The surface this binder covers is a strand-rich patch of the PhiH1 repressor from Halobacteriales, with greasy valines at its center and charged residues around them. The binder is a nanobody, a single antibody domain that reaches its target mainly through three loops, CDR1 to CDR3.

Target sequence, PhiH1 repressor: MRHSASWQNLWDDRILEIASLDDDGVVSVGDLSNHDLIRTSRSTVSRRCKKLAEHGLFRRVAEGVYVITDEGRGYLEGEYDVDQGIWLDQNQAEDGPTGPDAGTEEANGA
Starting binder sequence: QVQLQESGGGLVQAGGSLRLSCAASGSISEDAPMGWYRQAPGKQREFVAISMEGISAEAGSVKGRFTISRDNAKNTVYLQMNSLEPEDTAVYYCNVLIDDIWYWGQGTQVTVSA

Folding the sequences together gives this model.
């Protein structure tokens, strides 16, 4: 389950999802603005991409070009709490026996 | 101060190919992002491709037809453009990011005739 922050809006998840489907995690504001799932203005897309980068879910790599970060992918999978800036230990560990240990959080991030 | 020089533009028939080059003069990092943008008549400038830190990515509208590559020894980035269509007609610009500042080339005209 995703742990949204109060600064996010409805376009942020769709933008992150589109980026995550790219093999290198790259999106451009132009491609997003023309995407069927993005029904808002180019200026709004640009502002949301900048906001996502400010909070570490994107990295801006060129004019109008962003790459999704490990934190951005973790957010989509419910593994990163973007509001608290921490990684969540909600899924099974590398070994099966620790997977159902609900409520465990790591204070020392990733 | 870095300067960028694009070359390789010109007139080509639809279905043809061109290879654009962008050489950077001056001192740039091998890791500096370098990219290609284009501006078609009546349209806003749009992202075409970027090369950075082992990543090469092309815009969705040209993916599969255009390929960016880079020669760090020559401080040069290339854009191989295949299966050209009239809608690819534009001025193509190279850029580079150095110390949070974008430097742009003067552009090279690509014209694709039917």
């Amino acid at each position: 389950m995703r742990h949204s922050a109060s600064w996010q809006n409805l376009w942020d998840d769709r933008i992150l999802e589109i980026a995550s489907l790219d093999d290198d995690g790259v999106v451009s504001v132009g491609d997003l603005s023309n995407h069927d799932l993005i029904r808002t203005s180019r200026s709004t897309v640009s502002r949301r991409c900048k906001k996502l980068a400010e909070h570490g879910l994107f990295r801006r790599v060129a004019e109008g070009v962003y790459v999704i970060t490990d934190e951005g992918r973790g957010y989509l999978e419910g593994e990163y709490d973007v509001d608290q800036g921490i990684w969540l230990d909600q899924n099974q560990a590398e070994d099966g026996p620790t997977g159902p240990d609900a409520g465990t959080e790591e204070a020392n991030g990733a | 101060q870095v300067q960028l020089q694009e070359s390789g533009g010109g007139l080509v028939q639809a279905g043809g190919s061109l290879r654009l080059s962008c050489a950077a003069s001056g001192s740039i990092s091998e890791d500096a992002p370098m990219g290609w943008y284009r501006q078609a008549p009546g349209k806003q400038r749009e992202f075409v491709a970027i090369s950075m830190e082992g990543i090469s990515a092309e815009a969705g509208s040209v993916k599969g037809r255009f390929t960016i590559s880079r020669d760090n020894a020559k401080n040069t980035v290339y854009l191989q453009m295949n299966s050209l269509e009239p809608e690819d007609t534009a001025v193509y610009y190279c850029n580079v990011l150095i110390d949070d500042i974008w430097y742009w080339g003067q552009g090279t005209q690509v014209t694709v005739s039917a």

Residues are numbered sequentially along each chain as shown. On the target, V26, S28, V61, A62 and V65 lie in strands, with arginines R59 and R60 beside them; D24 and E63 sit in loops, and D31 and R42 in helices. In the starting binder, M52 in CDR2 packs against V61, I55 against D24 and A57 against V26. In CDR3, W102 covers V61 and A62. The framework helps too: F47 lies on S28 and V65, R45 forms a salt bridge with E63, the Y37 side chain hydrogen-bonds to the backbone of E63, and the backbone of G60 hydrogen-bonds to D31.

Structures and outcomes here are all computed: each answer reports how a structure prediction model sees the interface, and none comes from a lab measurement. Every round alters the template, the best design so far, and a change is kept only if the result is predicted to bind better. Try each question before reading on.

I'm worried E53W, which puts a large aromatic in CDR2 in place of an acid, might wreck binding. Should I be?

Prediction: No, it should enhance it. E53 has no steady contact with the target, whereas W53 packs on R59 and V61. The likely gain is simple: a broad aromatic surface covers target that the glutamate leaves alone. W53 joins the template.

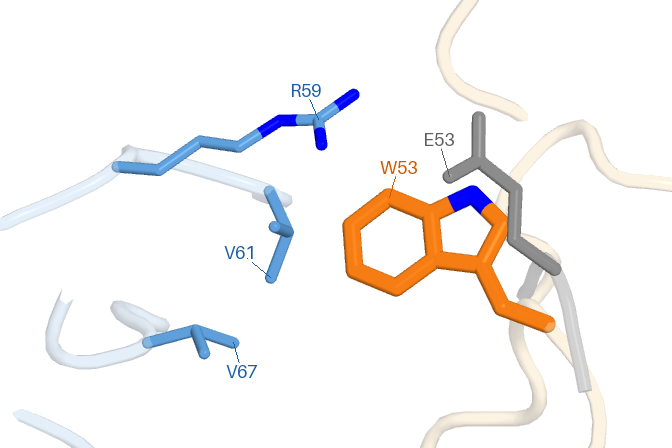
Close-up of E53W, with the old side chain in gray, the new one in orange and target residues R59, V61 and V67 in blue. Only one of the repeated predictions is pictured each time, with dashes for its possible hydrogen bonds; the description keeps to bonds found in a majority of the models.

True or false: relative to the template, I50T, a change from a greasy to a more polar side chain in CDR2, would favor binding to the target.

Prediction: False; it would disfavor binding. I50 packs on the target's V61, but the model cannot place T50 with confidence. Threonine's hydroxyl is probably a poor match for a valine-lined surface. The template keeps I50.

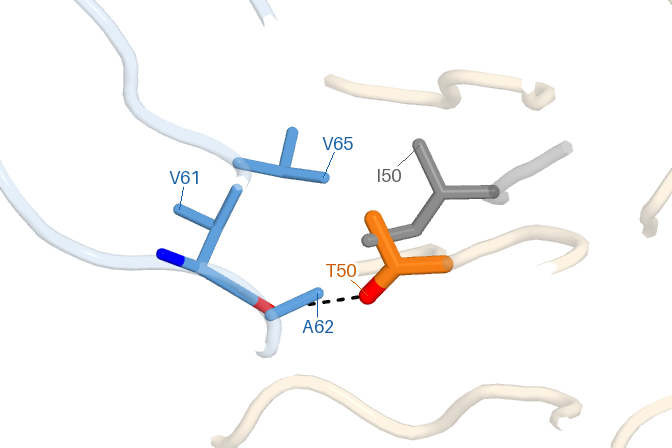
Close-up of I50T, with target residues V61, A62 and V65.

Predict the consequence of A57L, which lengthens a small CDR2 side chain, for target engagement.

Prediction: Probably no real change in engagement. A57 packs on V26; L57 only grazes V26 and V65, and the neighboring I50 loses its packing on V61. The extra carbon finds no firm new contact, which may be why the added size brings no predicted benefit. A57 stays.

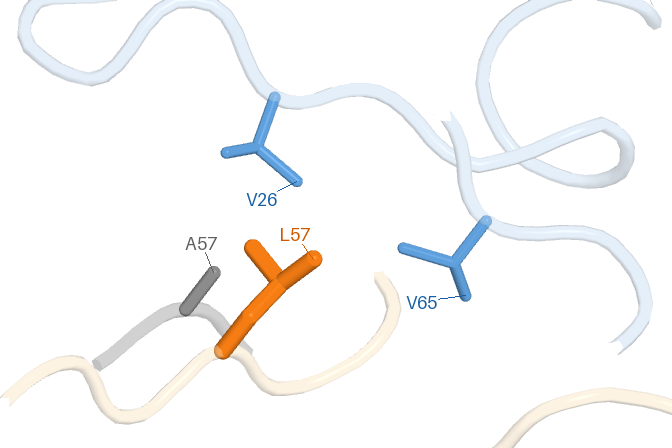
Close-up of A57L, with target residues V26 and V65.

True or false: I50M, which swaps a branched greasy side chain for a straight, flexible one, makes the binder a weaker binder of the target.

Prediction: True, it is expected to become weaker. The packing of I50 on V61 gives way to a methionine with no reliably modelled position. Like threonine, methionine fails to supply a side chain that is both branched and fully hydrocarbon, which may be what this spot favors. I50 remains in the template.

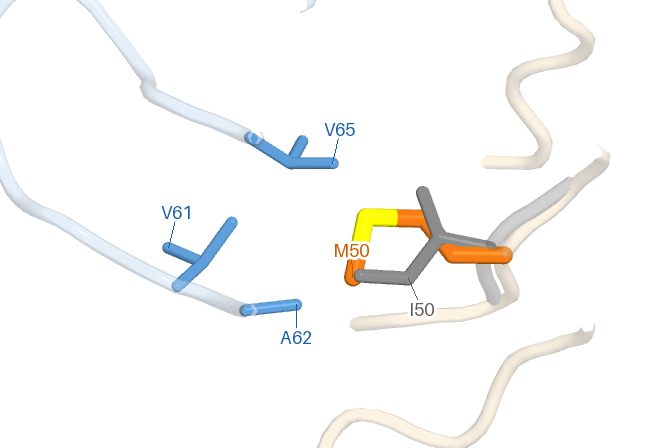
Close-up of I50M, with target residues V61, A62 and V65.

I'm worried E58R, a reversal of charge in CDR2, might wreck binding. Should I be?

Prediction: Yes, binding is predicted to worsen, and by a large margin. E58 makes only a glancing contact with the target's D31, and R58 has no trustworthy placement at all. Opposite charges would suggest that an arginine suits D31, so the contacts do not explain the size of this drop. E58 is retained.

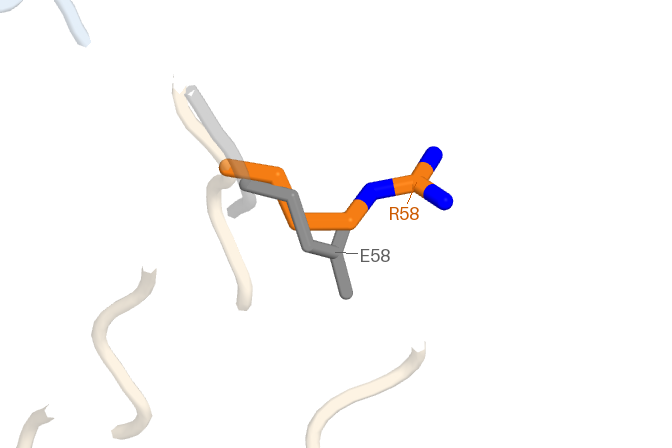
Close-up of E58R, the variant laid onto the earlier design's pose; no target residue is close enough to be drawn.

True or false: relative to the template, I55R, which brings a positive charge to CDR2, would favor binding to the target.

Prediction: False; it would disfavor binding. That is the model's view even though R55 still packs on D24 and its side chain adds a hydrogen bond to the D24 backbone, while M52 gains packing on V67. The listed contacts look richer, so they leave the predicted loss unexplained. I55 stays in place.

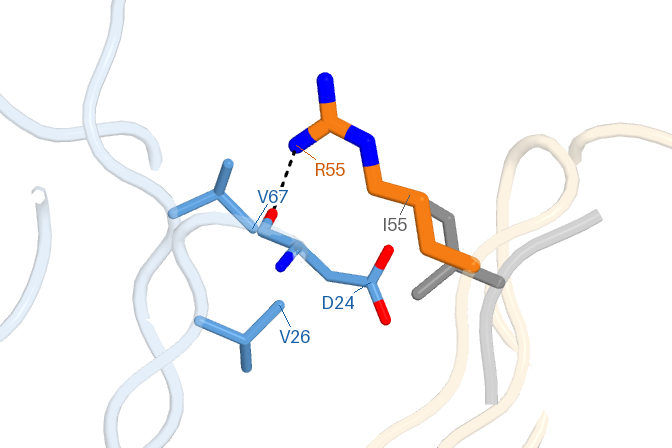
Close-up of I55R, with target residues D24, V26 and V67.

Predict the consequence of M52F, which trades a flexible CDR2 side chain for an aromatic ring, for target engagement.

Prediction: Probably stronger engagement. M52 packs on V61 alone; F52 packs on both V26 and V61, and nearby W53 adds V67 to its contacts. A flat, greasy ring plausibly spans neighboring valines better than methionine's narrow chain. F52 enters the template.

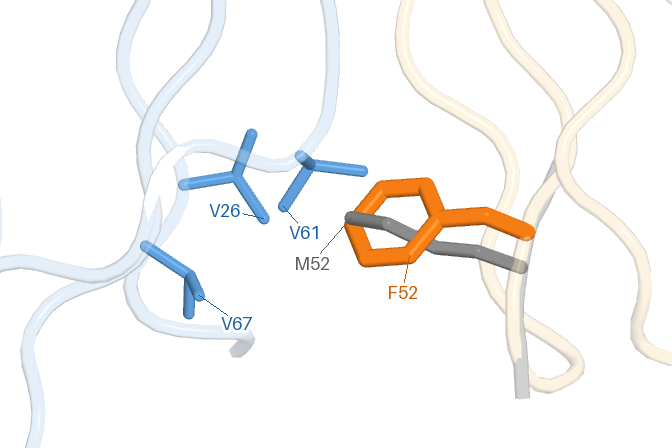
Close-up of M52F, with target residues V26, V61 and V67.

True or false: F52I, which replaces that ring with a smaller branched side chain, makes the binder a weaker binder of the target.

Prediction: True, and the predicted loss is large. F52 bridges V26 and V61, while I52 has no position the model trusts. Isoleucine is just as greasy, so the ring's size and flatness probably matter here along with its hydrophobicity. F52 is kept.

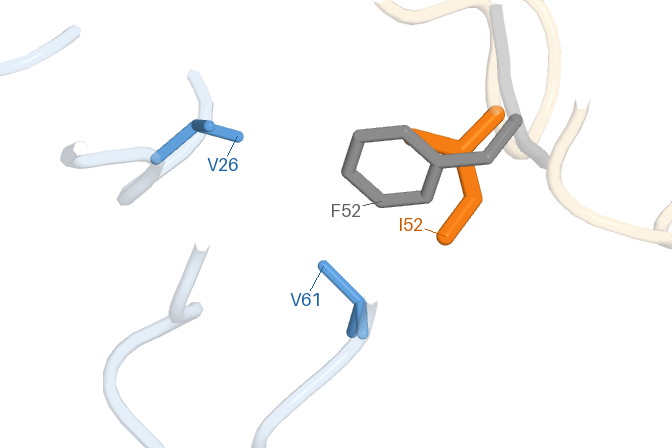
Close-up of F52I, with target residues V26 and V61.

I'm worried W53D, which exchanges a large aromatic for a short acid in CDR2, might wreck binding. Should I be?

Prediction: No, it seems to leave binding about where it was. W53 packs on R59, V61 and V67; D53 gives up that coverage but forms a salt bridge with R59. One plausible reading is that charge pairing makes up for the lost packing. With no predicted gain, W53 stays in the template.

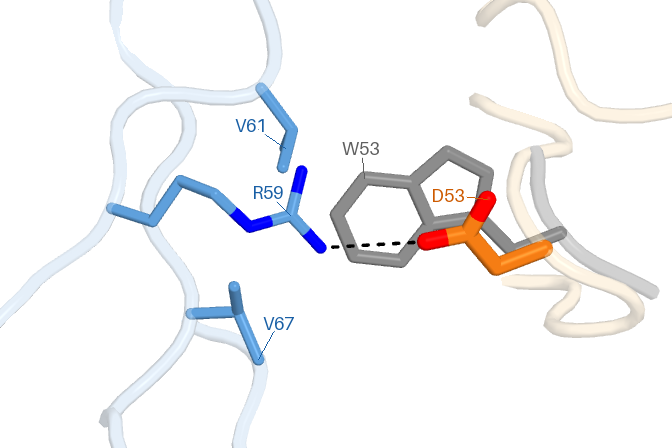
Close-up of W53D, with target residues R59, V61 and V67.

True or false: relative to the template, W102V, a sharp cut in side-chain size in CDR3, would favor binding to the target.

Prediction: True, the model expects better binding. In the current template W102 packs on A62, whereas V102 only brushes R60. Because the new contact is the weaker one, contacts alone do not account for the gain; perhaps a smaller side chain is simply easier to accommodate here. V102 is carried forward.

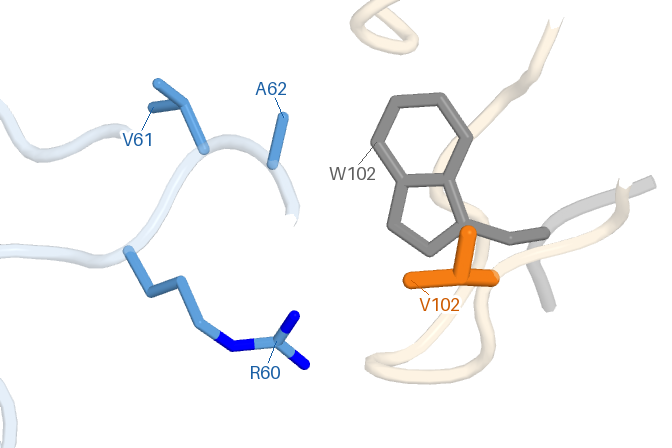
Close-up of W102V, with target residues R60, V61 and A62.

Predict the consequence of W53E/V102D, two changes that place acids in CDR2 and CDR3, for target engagement.

Prediction: Probably stronger engagement. W53 gives up its packing on R59, V61 and V67, and E53 forms a salt bridge with R59. V102 barely meets R60, but D102 forms a salt bridge with it, as does the unchanged D100. Acids facing two arginines make sensible charge partners, though the changes arrive together and the predicted gain cannot be assigned to either. Both are kept, which returns position 53 to its original glutamate, now with a partner.

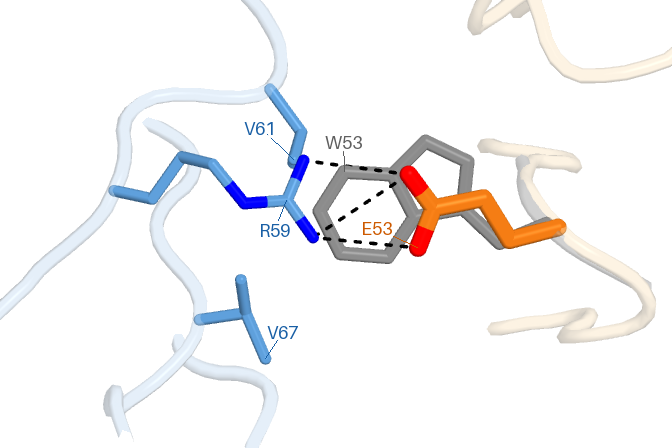
Close-up of W53E from the double change, with target residues R59, V61 and V67.

True or false: I101T, which makes a CDR3 side chain more polar, makes the binder a weaker binder of the target.

Prediction: False; its predicted binding barely shifts. Neither I101 nor T101 has a steady contact with the target, so there is little direct interaction to gain or lose. I101 remains.

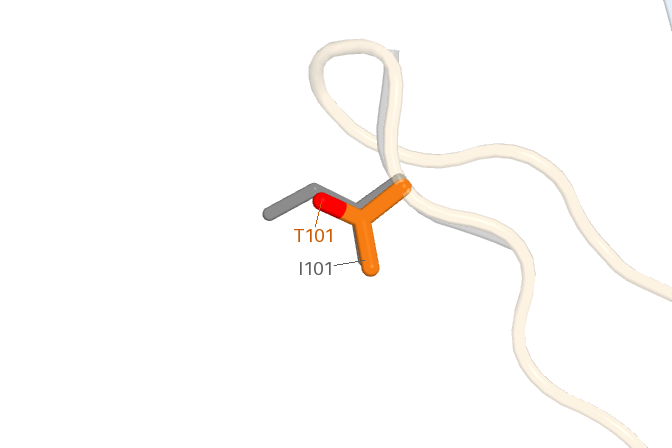
Close-up of I101T; no target residue is close enough to be drawn.

I'm worried E58Y, which replaces a CDR2 acid with an aromatic, might wreck binding. Should I be?

Prediction: No, it seems to leave binding alone. Y58 touches D31 as lightly as E58 does. I50 loses its packing on V65, yet the overall prediction holds steady. A side chain at the margin of the interface probably has limited influence when the model tolerates it. E58 stays.

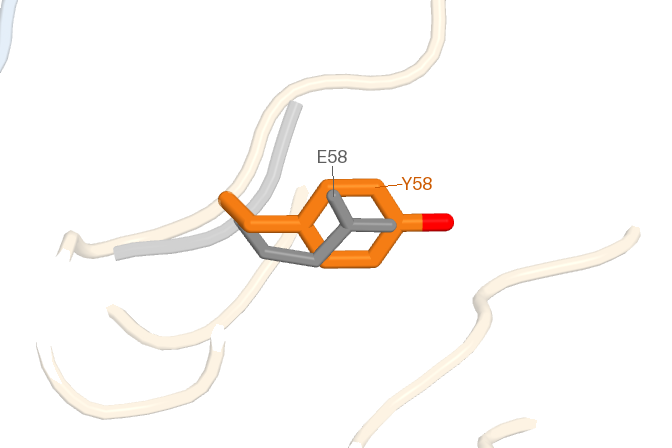
Close-up of E58Y; no target residue is close enough to be drawn.

True or false: relative to the template, E58M, an uncharged and flexible replacement in CDR2, would favor binding to the target.

Prediction: False; binding is expected to be essentially unaffected. M58 keeps the same faint contact with D31, and I50 again loses its packing on V65. Removing the negative charge appears to cost little, so this position does not seem to depend on it. The template still carries E58.

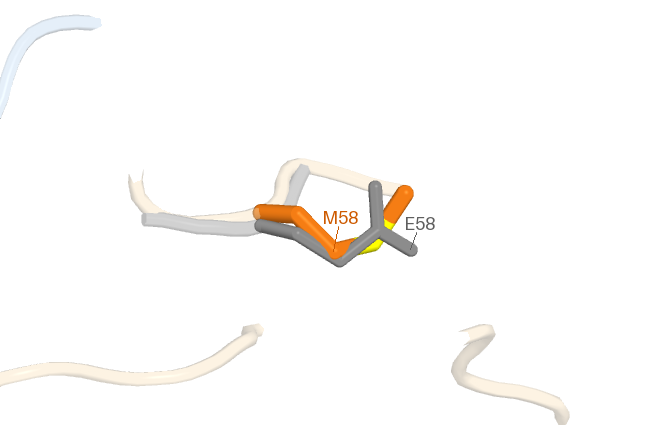
Close-up of E58M; no target residue is close enough to be drawn.

Predict the consequence of F52W, which swaps one CDR2 aromatic for a larger one, for target engagement.

Prediction: Probably much weaker engagement. F52 packs on V26 and V61; W52 keeps V26 but trades V61 for V67. Around it, I50 loses V65, E53 loses its salt bridge with R59, and D100 loses its own with R60. Tryptophan's extra bulk may disturb this crowded arrangement. F52 holds its place.

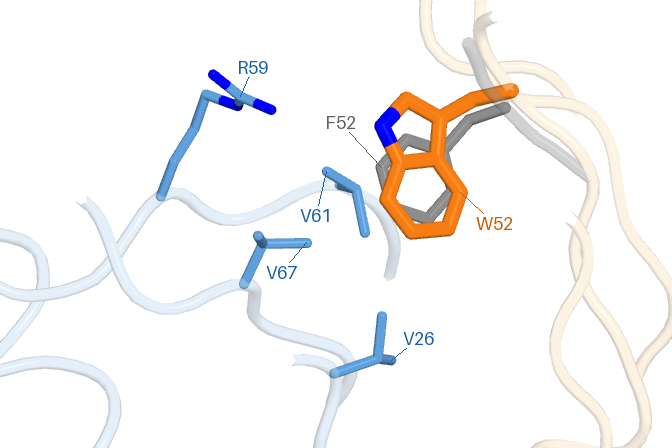
Close-up of F52W, with target residues V26, R59, V61 and V67.

True or false: L97V, which trims a greasy CDR3 side chain, makes the binder a weaker binder of the target.

Prediction: False, it is expected to become a stronger binder. L97 packs on R60 and V61, while V97 packs on A62. I50 loses its contact with V61, but the D102 side chain gains a hydrogen bond to the backbone of E63. The shorter valine may let CDR3 settle closer to E63. V97 is carried forward.

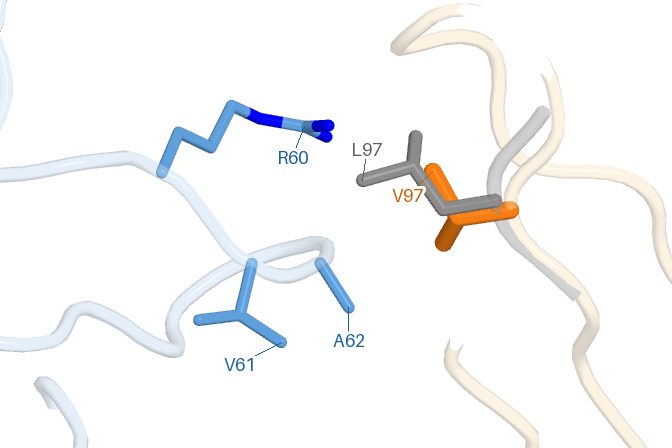
Close-up of L97V, with target residues R60, V61 and A62.

The design carrying V97 is the overall best, with a large predicted improvement over the start and an interface modelled with confidence. It differs from the start by M52F, L97V and W102D; position 53 has gone from glutamate to tryptophan and back.

Final binder sequence: QVQLQESGGGLVQAGGSLRLSCAASGSISEDAPMGWYRQAPGKQREFVAISFEGISAEAGSVKGRFTISRDNAKNTVYLQMNSLEPEDTAVYYCNVVIDDIDYWGQGTQVTVSA

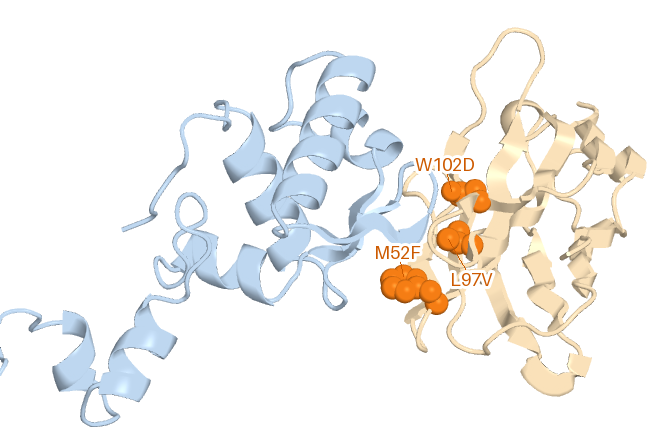
The whole final complex, with the target in pale blue, the binder in pale orange and the side chains that differ from the start as orange spheres.

So what does this target want from a binder? The predictions favor a greasy center with acids around it. Position 52 wants a phenylalanine, which rests on V26 and V61; methionine, isoleucine and tryptophan all do worse in the model. Position 50 favors isoleucine over threonine or methionine, although its exact valine contacts shift from design to design. At 97, a compact valine against A62 is predicted to beat leucine.

The arginines R59 and R60 call for acids. In the final design E53 pairs with R59, while D100 and D102 pair with R60. The evidence is tentative: E53 and D102 come in together, and at 53 tryptophan first beats glutamate, then merely ties with aspartate. At 102, bulky tryptophan is the one to avoid.

The framework contacts of Y37, R45, F47 and W104 around E63, S28 and V65 persist from start to finish and are worth preserving, as is the G60 backbone bond to D31. Keep I55 rather than arginine near D24, and keep arginine away from 58, where glutamate, tyrosine and methionine look interchangeable. Extra size at 57 and extra polarity at 101 bring no predicted benefit.